# Nanobody against a gamma-butyrobetaine hydroxylase-like N-terminal domain (Planctomycetota)

The target is the gamma-butyrobetaine hydroxylase-like N-terminal domain-containing protein from Planctomycetota; the stretch used here may be one domain of it.

Target sequence: MSASPIDIRALRDESRFEFVWPGGETTTLPFRFLRGRCPCANCVSENTGERLVGPEDVPADIAPVSLDTAGNYALKIGWSDNHDTGLFTWTYLKQLAHEHSQNQ

Starting nanobody, numbered sequentially along the chain like the target: QVQLQESGGGLVQAGGSLRLSCAASGTTDGILISGWYRQAPGKEREFVATIFKDGSTDYADSVKGRFTISRDNAKNTVYLQMNSLKPEDTAVYYCAVIRFTIDFESYWGQGTQVTVSS

Predicted starting complex, target first:
Amino acid sequence: MSASPIDIRALRDESRFEFVWPGGETTTLPFRFLRGRCPCANCVSENTGERLVGPEDVPADIAPVSLDTAGNYALKIGWSDNHDTGLFTWTYLKQLAHEHSQNQ
Amino acid sequence: QVQLQESGGGLVQAGGSLRLSCAASGTTDGILISGWYRQAPGKEREFVATIFKDGSTDYADSVKGRFTISRDNAKNTVYLQMNSLKPEDTAVYYCAVIRFTIDFESYWGQGTQVTVSS
Repeated sequence: MSASPIDIRALRDESRFEFVWPGGETTTLPFRFLRGRCPCANCVSENTGERLVGPEDVPADIAPVSLDTAGNYALKIGWSDNHDTGLFTWTYLKQLAHEHSQNQ
Repeated sequence: QVQLQESGGGLVQAGGSLRLSCAASGTTDGILISGWYRQAPGKEREFVATIFKDGSTDYADSVKGRFTISRDNAKNTVYLQMNSLKPEDTAVYYCAVIRFTIDFESYWGQGTQVTVSS
């Protein structure tokens, strides 16, 4: 399980998050990419694991409107499309950041 | 605008104990994550312990069972109780918080030296 970041930035003019992790690694996640990977039951079927809401379904101008932590393990993000049911674990955020960087 | 002041560092014999304090002042609403990090000479800053808004905690494997993070919300102060200290714990210890209101803000203290002699 990854430790929580030491810095989080929402770069709204660039529509991306930036995270600094313990040890100094910096990662980035565009808002639309992250929203399209939301792991909640409205976005991923509990029965089949099928992704129900993906990046193509997310508005191009999506942005975070609220942020909180859940326990010691996740970031809770409320989005401008009124979607607020996603918990993004620190491990998942790191995994997605690496996936994003490989697709550049 | 959050100011963080660490205290409680010093010189201690191996096996001893210290309690670090991190007093927060200024605008302290919206703090989501408070933590302790440490940096020994020539090494990268490493995670030690965090405490979250809901009171849950996390620890580096190297300190589990020996260190305890806690918080006194009335005093806006976070503590690190360090027991069974080892020479390997020698470092500057930094307090840091992540605050969110409209955007994320991170704040760091100036650090306090902990030196564990053998």

Every structure and every binding outcome below was computed; none was measured.

## 1. Round 1: D58T/F104M

Two replacements were made to the starting nanobody, D58T in CDR2 and F104M in CDR3. Asp58 had only slight contact with the target's Ala3 and Asn72. Phe104 packed against target residues Ile8, Arg9 and Leu67. The predicted outcome for binding was a large decline, so the starting nanobody remained the current lead.

Thr58 gained a hydrogen bond to target Asn72, but Met104 kept only Ile8 and Leu67. Binder Ser56 also lost its contacts with target Gly71. Losing the aromatic ring at 104 may have hurt, though the pair cannot be separated.

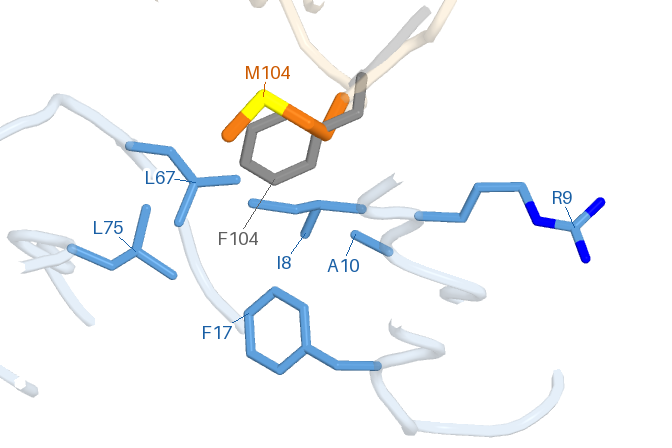
Close-up of F104M, old side chain in gray and new one in orange, with target residues including Ile8, Arg9 and Leu67 in blue. Throughout, dashed lines are the polar contacts of just the one model drawn; the discussion ignores those that don't recur across predictions.

## 2. Round 2: F52I

F52I was a single replacement in CDR2. Phe52 lay across target residues Ser4, Thr69 and Asn72, where a strand meets neighboring loops. Assessed by computation, the variant fell far short of the current lead in predicted binding, and Phe52 was kept.

The model could not place Ile52 reliably, so its contacts are unknown. A plausible reason is that isoleucine, smaller and without a ring, covers less of this surface than phenylalanine.

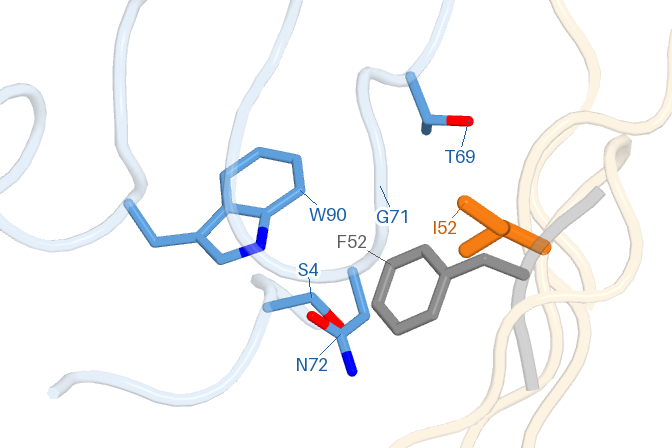
Close-up of F52I with target residues Ser4, Thr69, Gly71, Asn72 and Trp90.

## 3. Round 3: F52N/D54H

This round paired F52N with D54H, both in CDR2. Phe52 packed on target Ser4, Thr69 and Asn72, while the side chain of Asp54 hydrogen-bonded to the backbone of target Gly71. In our computational screen, the pair was predicted to weaken binding severely. Neither replacement was carried forward.

Neither new side chain settled into a dependable position. Asparagine is small and polar, so it probably could not replace the broad packing of Phe52. The share of the loss due to His54 is unknown.

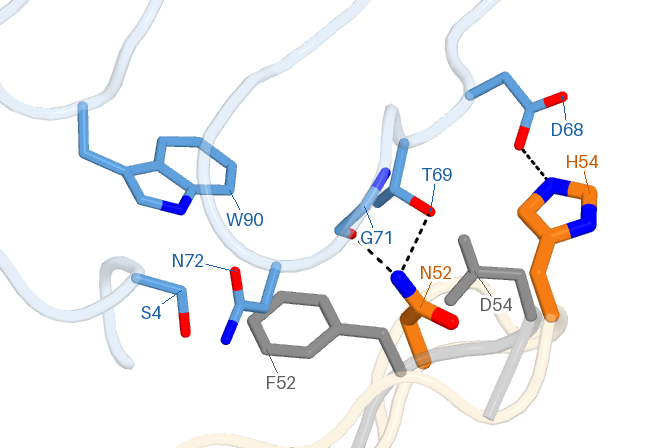
Close-up of F52N/D54H with target residues including Ser4, Asp68, Thr69, Gly71 and Asn72.

## 4. Round 4: F52L/F104Y

F52L in CDR2 and F104Y in CDR3 were tried together. The two phenylalanines held separate patches: Phe52 on target Ser4, Thr69 and Asn72, and Phe104 on target Ile8, Arg9 and Leu67. The combination was instructive because it was predicted to impair binding to the target badly, and both phenylalanines stayed in the current lead.

The modelled positions of Leu52 and Tyr104 were both uncertain. Leucine lacks the ring of Phe52, and tyrosine brings a polar hydroxyl to a mostly greasy patch. Either change could have contributed, and this round does not say which mattered more.

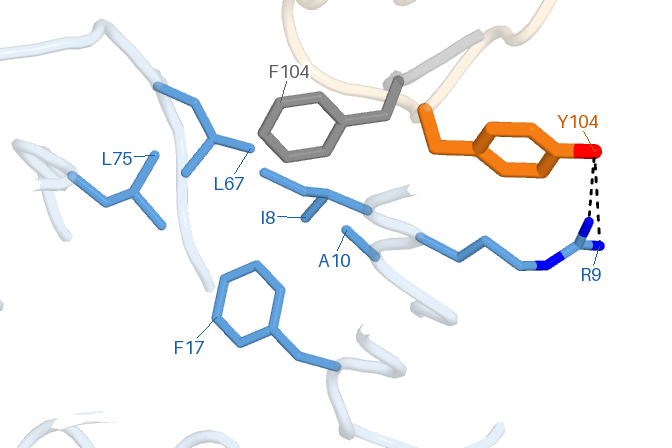
Close-up of F104Y with target residues including Ile8, Arg9, Phe17, Leu67 and Leu75.

## 5. Round 5: S106G

S106G removed a side chain near the end of CDR3. Ser106 packed against target Asp7, on an edge strand of the site, and its side chain hydrogen-bonded to that residue. The replacement very probably impairs binding, and by a wide margin in the prediction. The current lead kept Ser106.

Gly106 still reached Asp7, but through a hydrogen bond from its own backbone. The lost hydroxyl is the likely reason for the decline, since glycine has no side chain to offer the acidic residue. Glycine's added flexibility may also have cost something.

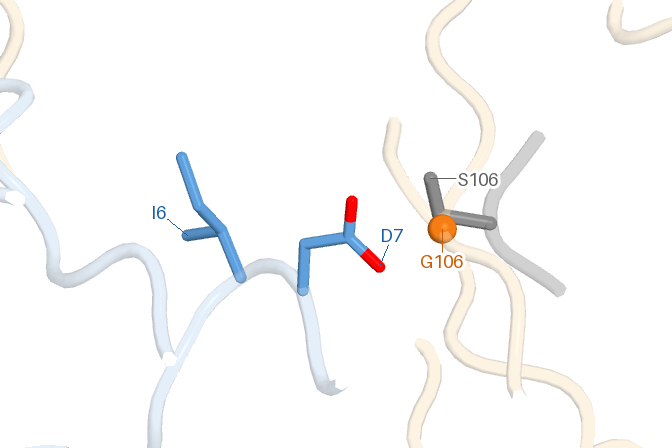
Close-up of S106G with target residues Ile6 and Asp7.

## 6. Round 6: K53S

A change was made to CDR2 of the binder: K53S. Lys53 formed a salt bridge with target Asp68, a strand residue. The outcome for predicted binding was a decline, clear but less severe than in the earlier rounds, and Lys53 was retained.

Ser53 made only light contact with target Asp68 and Thr69. Serine is short and uncharged, so the likely cost was the lost attraction between lysine's positive charge and the aspartate's negative one.

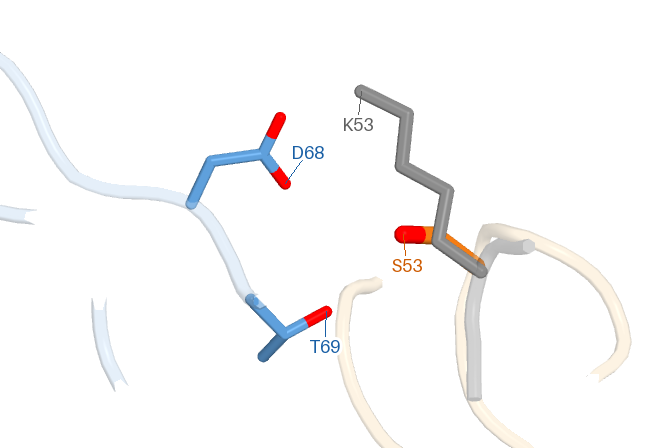
Close-up of K53S with target residues Asp68 and Thr69.

## 7. Round 7: I33Q

I33Q put a polar side chain into CDR1. Ile33 packed on target Thr69 and on Trp90, a large aromatic residue in a helix. Assessed against the current lead, the variant greatly underperformed it in predicted binding, so Ile33 remained.

No reliable placement emerged for Gln33. Glutamine's polar amide is probably a poor exchange for a greasy side chain beside tryptophan, where burying it would cost water contacts.

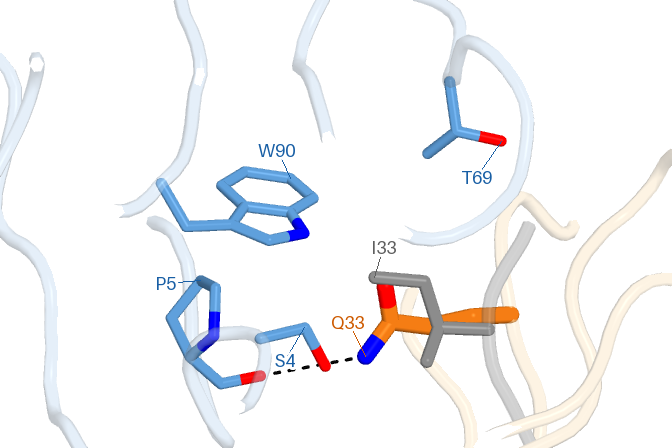
Close-up of I33Q with target residues Ser4, Pro5, Thr69 and Trp90.

## 8. Round 8: D103Q

D103Q replaced an acidic CDR3 residue with a neutral one. Asp103 formed a salt bridge with target Arg12, which sits in a helix. In our computational screen, this replacement was predicted to weaken binding by a large amount. Asp103 stayed in place.

Gln103 held no lasting contact with the target. Glutamine can form hydrogen bonds but carries no negative charge, so losing the charge pair with Arg12 is the simplest explanation.

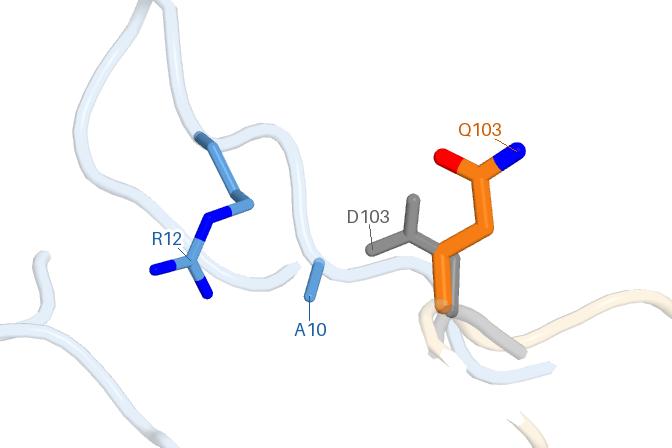
Close-up of D103Q with target residues Ala10 and Arg12.

## 9. Round 9: L32F

L32F enlarged a hydrophobic residue in CDR1. Leu32 packed on target Asp68 and Thr69, neighbors on one strand. The replacement is informative because it was predicted to impair binding to the target heavily, and the current lead was still the starting nanobody.

Phe32 had no well-defined position in the model. Its rigid ring is bulkier than leucine and may not have fitted beside these two polar residues, although the uncertain pose leaves that open.

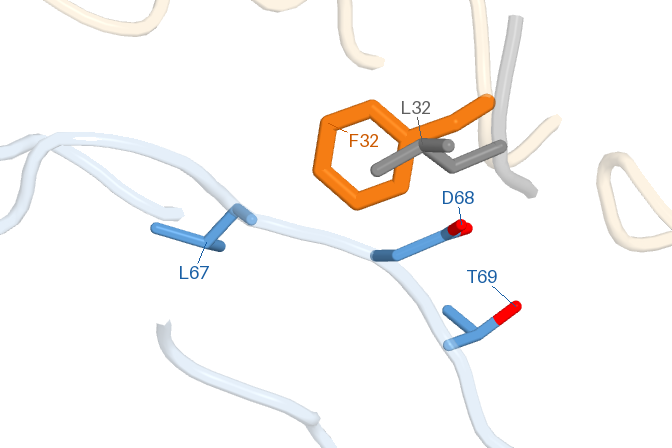
Close-up of L32F with target residues Leu67, Asp68 and Thr69.

## 10. Round 10: T57I/T101S

T57I in CDR2 was combined with T101S in CDR3. The backbone of Thr57 hydrogen-bonded to target Asn72, while Thr101 had no stable contact with the target. The pair probably improves binding, according to the prediction, and the gain was plain. Both replacements were carried forward into a new current lead.

Ile57 kept the backbone hydrogen bond, and Ser101 remained clear of the target. Elsewhere, binder Arg45 gained a backbone-to-backbone hydrogen bond with target Gly23. Binder Ser56 gained packing on target Asn72 but lost its hydrogen bonds to the backbones of Gly71 and Asn72. These mixed shifts do not explain the gain, and neither replacement can be credited alone.

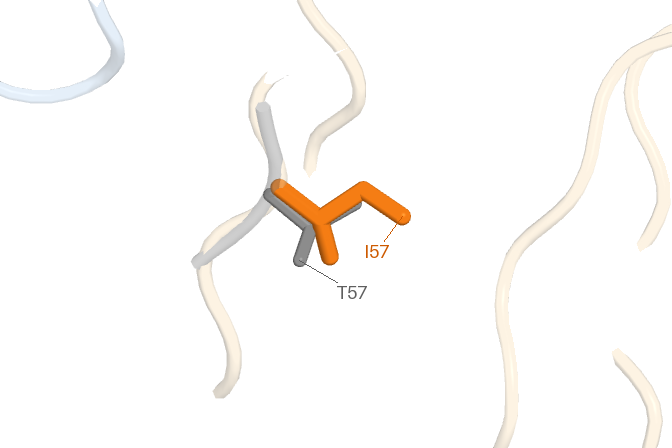
Close-up of T57I, with no target residue near enough to be drawn.

## 11. Round 11: S56T

The next change to the binder, made on the new lead, was S56T in CDR2. Ser56 packed on target Gly71 and Asn72, in a loop. The outcome for predicted binding was a large decline, and Ser56 was kept.

Thr56 touched the same two residues, but binder Leu32 lost its packing on target Thr69. Threonine retains the hydroxyl and adds a methyl group, so crowding in a tight spot is a possible cause. The contacts alone show little that would account for so large a drop.

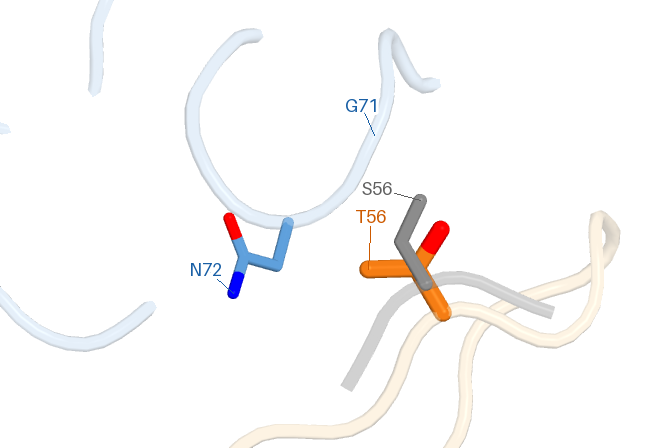
Close-up of S56T with target residues Gly71 and Asn72.

## 12. Round 12: I98H

I98H was made in CDR3, where Ile98 packed along target residues Ile6, Asp7 and Ile8 on a strand. Assessed by the same computation, the variant performed far below the current lead in predicted binding. Ile98 was retained.

His98 had only a faint contact with target Ile6. Binder Ser56 regained hydrogen bonds to the backbones of target Gly71 and Asn72, and binder Phe100 picked up Val65, but these gains did not rescue the prediction. Histidine is more polar than isoleucine and probably suits this greasy stretch less well.

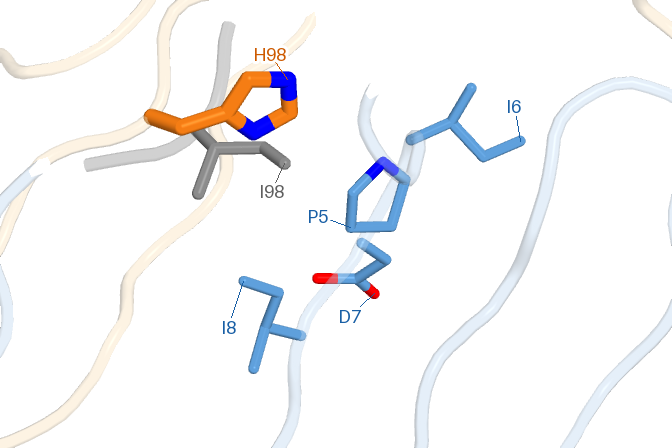
Close-up of I98H with target residues Pro5, Ile6, Asp7 and Ile8.

## 13. Round 13: T50L

T50L placed a larger, greasier side chain at the start of CDR2. Thr50 had only marginal contact with target Ser4. In our computational screen, the replacement was predicted to weaken binding strongly, and the current lead kept Thr50.

Leu50 touched Ser4 just as lightly. The differences lay elsewhere: binder Ile33 lost target Trp90, Asp103 lost its salt bridge with Arg12, and Arg45 lost its backbone link to Gly23. Leucine's extra bulk may have disturbed neighboring parts of the binder, but the contacts do not show how.

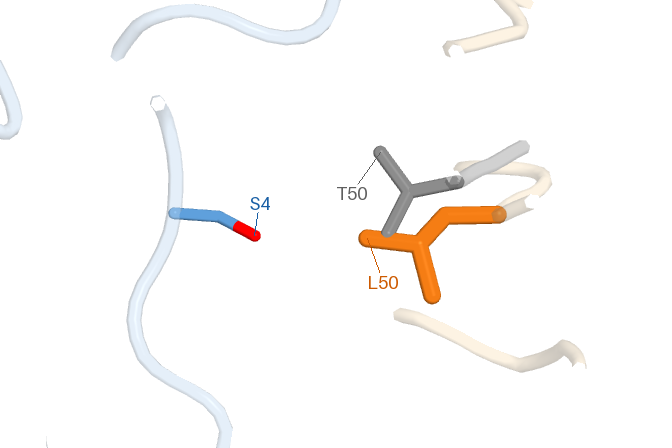
Close-up of T50L with target residue Ser4.

## 14. Round 14: L32K

L32K returned to CDR1, exchanging a greasy side chain for a positively charged one. Leu32 packed on target Asp68 and Thr69. The replacement deserves notice because it was predicted to improve binding to the target, by a plain margin. It joined T57I/T101S in the current lead.

Lys32 formed a salt bridge with Asp68, while binder Lys53 gave up its own bridge to that residue. Binder Phe52 added packing on target Gly71, Ser56 regained a hydrogen bond to the Asn72 backbone, and Phe100 reached Asp68. Ile98 lost its contact with Ile6. Opposite charge at Asp68 probably helped, though one salt bridge replaced another, so it may not be the whole story.

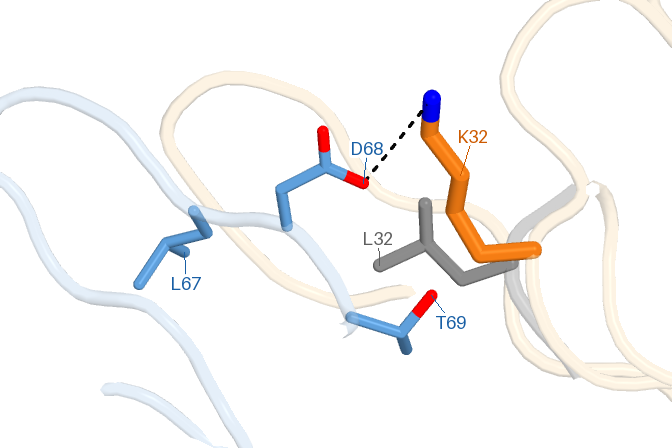
Close-up of L32K with target residues Leu67, Asp68 and Thr69.

## 15. Round 15: S56G/F104L

S56G in CDR2 was paired with F104L in CDR3. In this lead, the Ser56 side chain hydrogen-bonded to the backbones of target Gly71 and Asn72 and also packed on Gly71. Phe104 packed on target Ile8, Arg9, Phe17, Leu67 and Leu75. The pair very probably impairs binding, with a large predicted loss, and was not carried forward.

Gly56 merely grazed Asn72, and Leu104 lost Arg9 and Leu75. Binder Asp54 gained a hydrogen bond to the Gly71 backbone. Loss of the serine hydroxyl and of the phenylalanine ring are both plausible causes, and they cannot be told apart here.

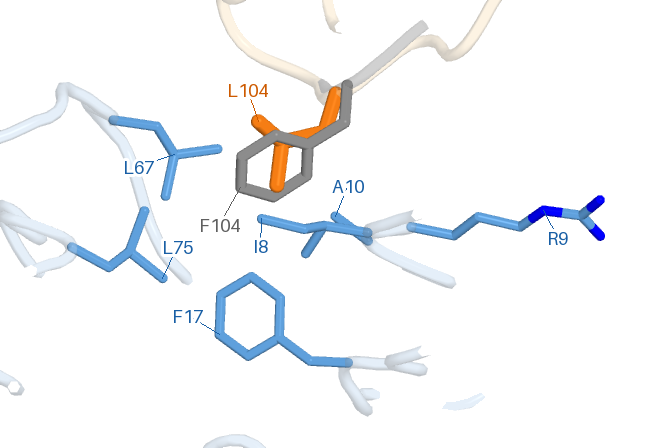
Close-up of F104L with target residues including Ile8, Arg9, Phe17, Leu67 and Leu75.

## 16. Round 16: D103E

A final change was made to CDR3 of the binder: D103E. Asp103 formed a salt bridge with target Arg12. The outcome for predicted binding was a large decline, and Asp103 stayed.

Glu103 made only passing contact with Arg12, and the backbone hydrogen bond from binder Ile102 to Arg12 disappeared. Ile33 also lost Trp90, and Phe104 lost Leu75. Glutamate keeps the negative charge but is longer, so the length of the side chain probably matters here as well as its charge.

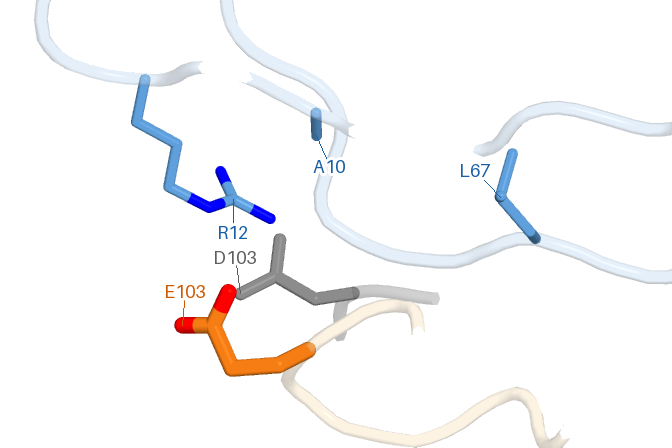
Close-up of D103E with target residues Ala10, Arg12 and Leu67.

## The final lead

The best design overall was the lead from round 14, carrying L32K/T57I/T101S. It was predicted to bind better than the starting nanobody.

Final nanobody: QVQLQESGGGLVQAGGSLRLSCAASGTTDGIKISGWYRQAPGKEREFVATIFKDGSIDYADSVKGRFTISRDNAKNTVYLQMNSLKPEDTAVYYCAVIRFSIDFESYWGQGTQVTVSS

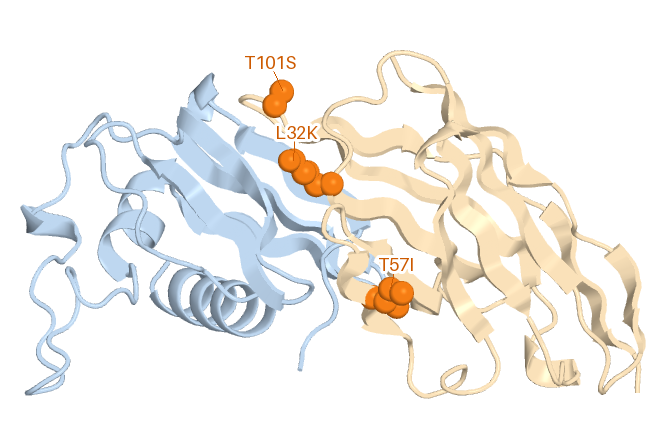
The whole final complex, target in pale blue and binder in pale orange, with the side chains that differ from the start as orange spheres.

## What this target wants from a binder

The predictions favor a greasy core flanked by well-placed charges. Binder position 52 favors phenylalanine over the target's Ser4 and Thr69 to Asn72 region; isoleucine failed there alone, and leucine and asparagine failed in pairs. Position 104 also seems to favor phenylalanine, against Ile8, Phe17 and Leu67, but its replacements were never tested alone. Isoleucine is favored at 33, facing Trp90, and at 98, along the strand around Ile8; polar replacements there are best avoided.

Charge matters at two places. Target Asp68 favors a lysine, at position 32 in the final lead or at 53 in the starting nanobody. Target Arg12 favors aspartate at 103, with neither the neutral glutamine nor the longer glutamate serving as a substitute.

Small polar residues suit the edges. Serine is favored at 106 beside Asp7, and at 56 beside Gly71 and Asn72, where threonine did poorly and glycine did poorly in a pair. Extra bulk at 50 is best avoided even though that position hardly meets the target. T57I/T101S is worth keeping as a pair, with the source of its predicted benefit unresolved.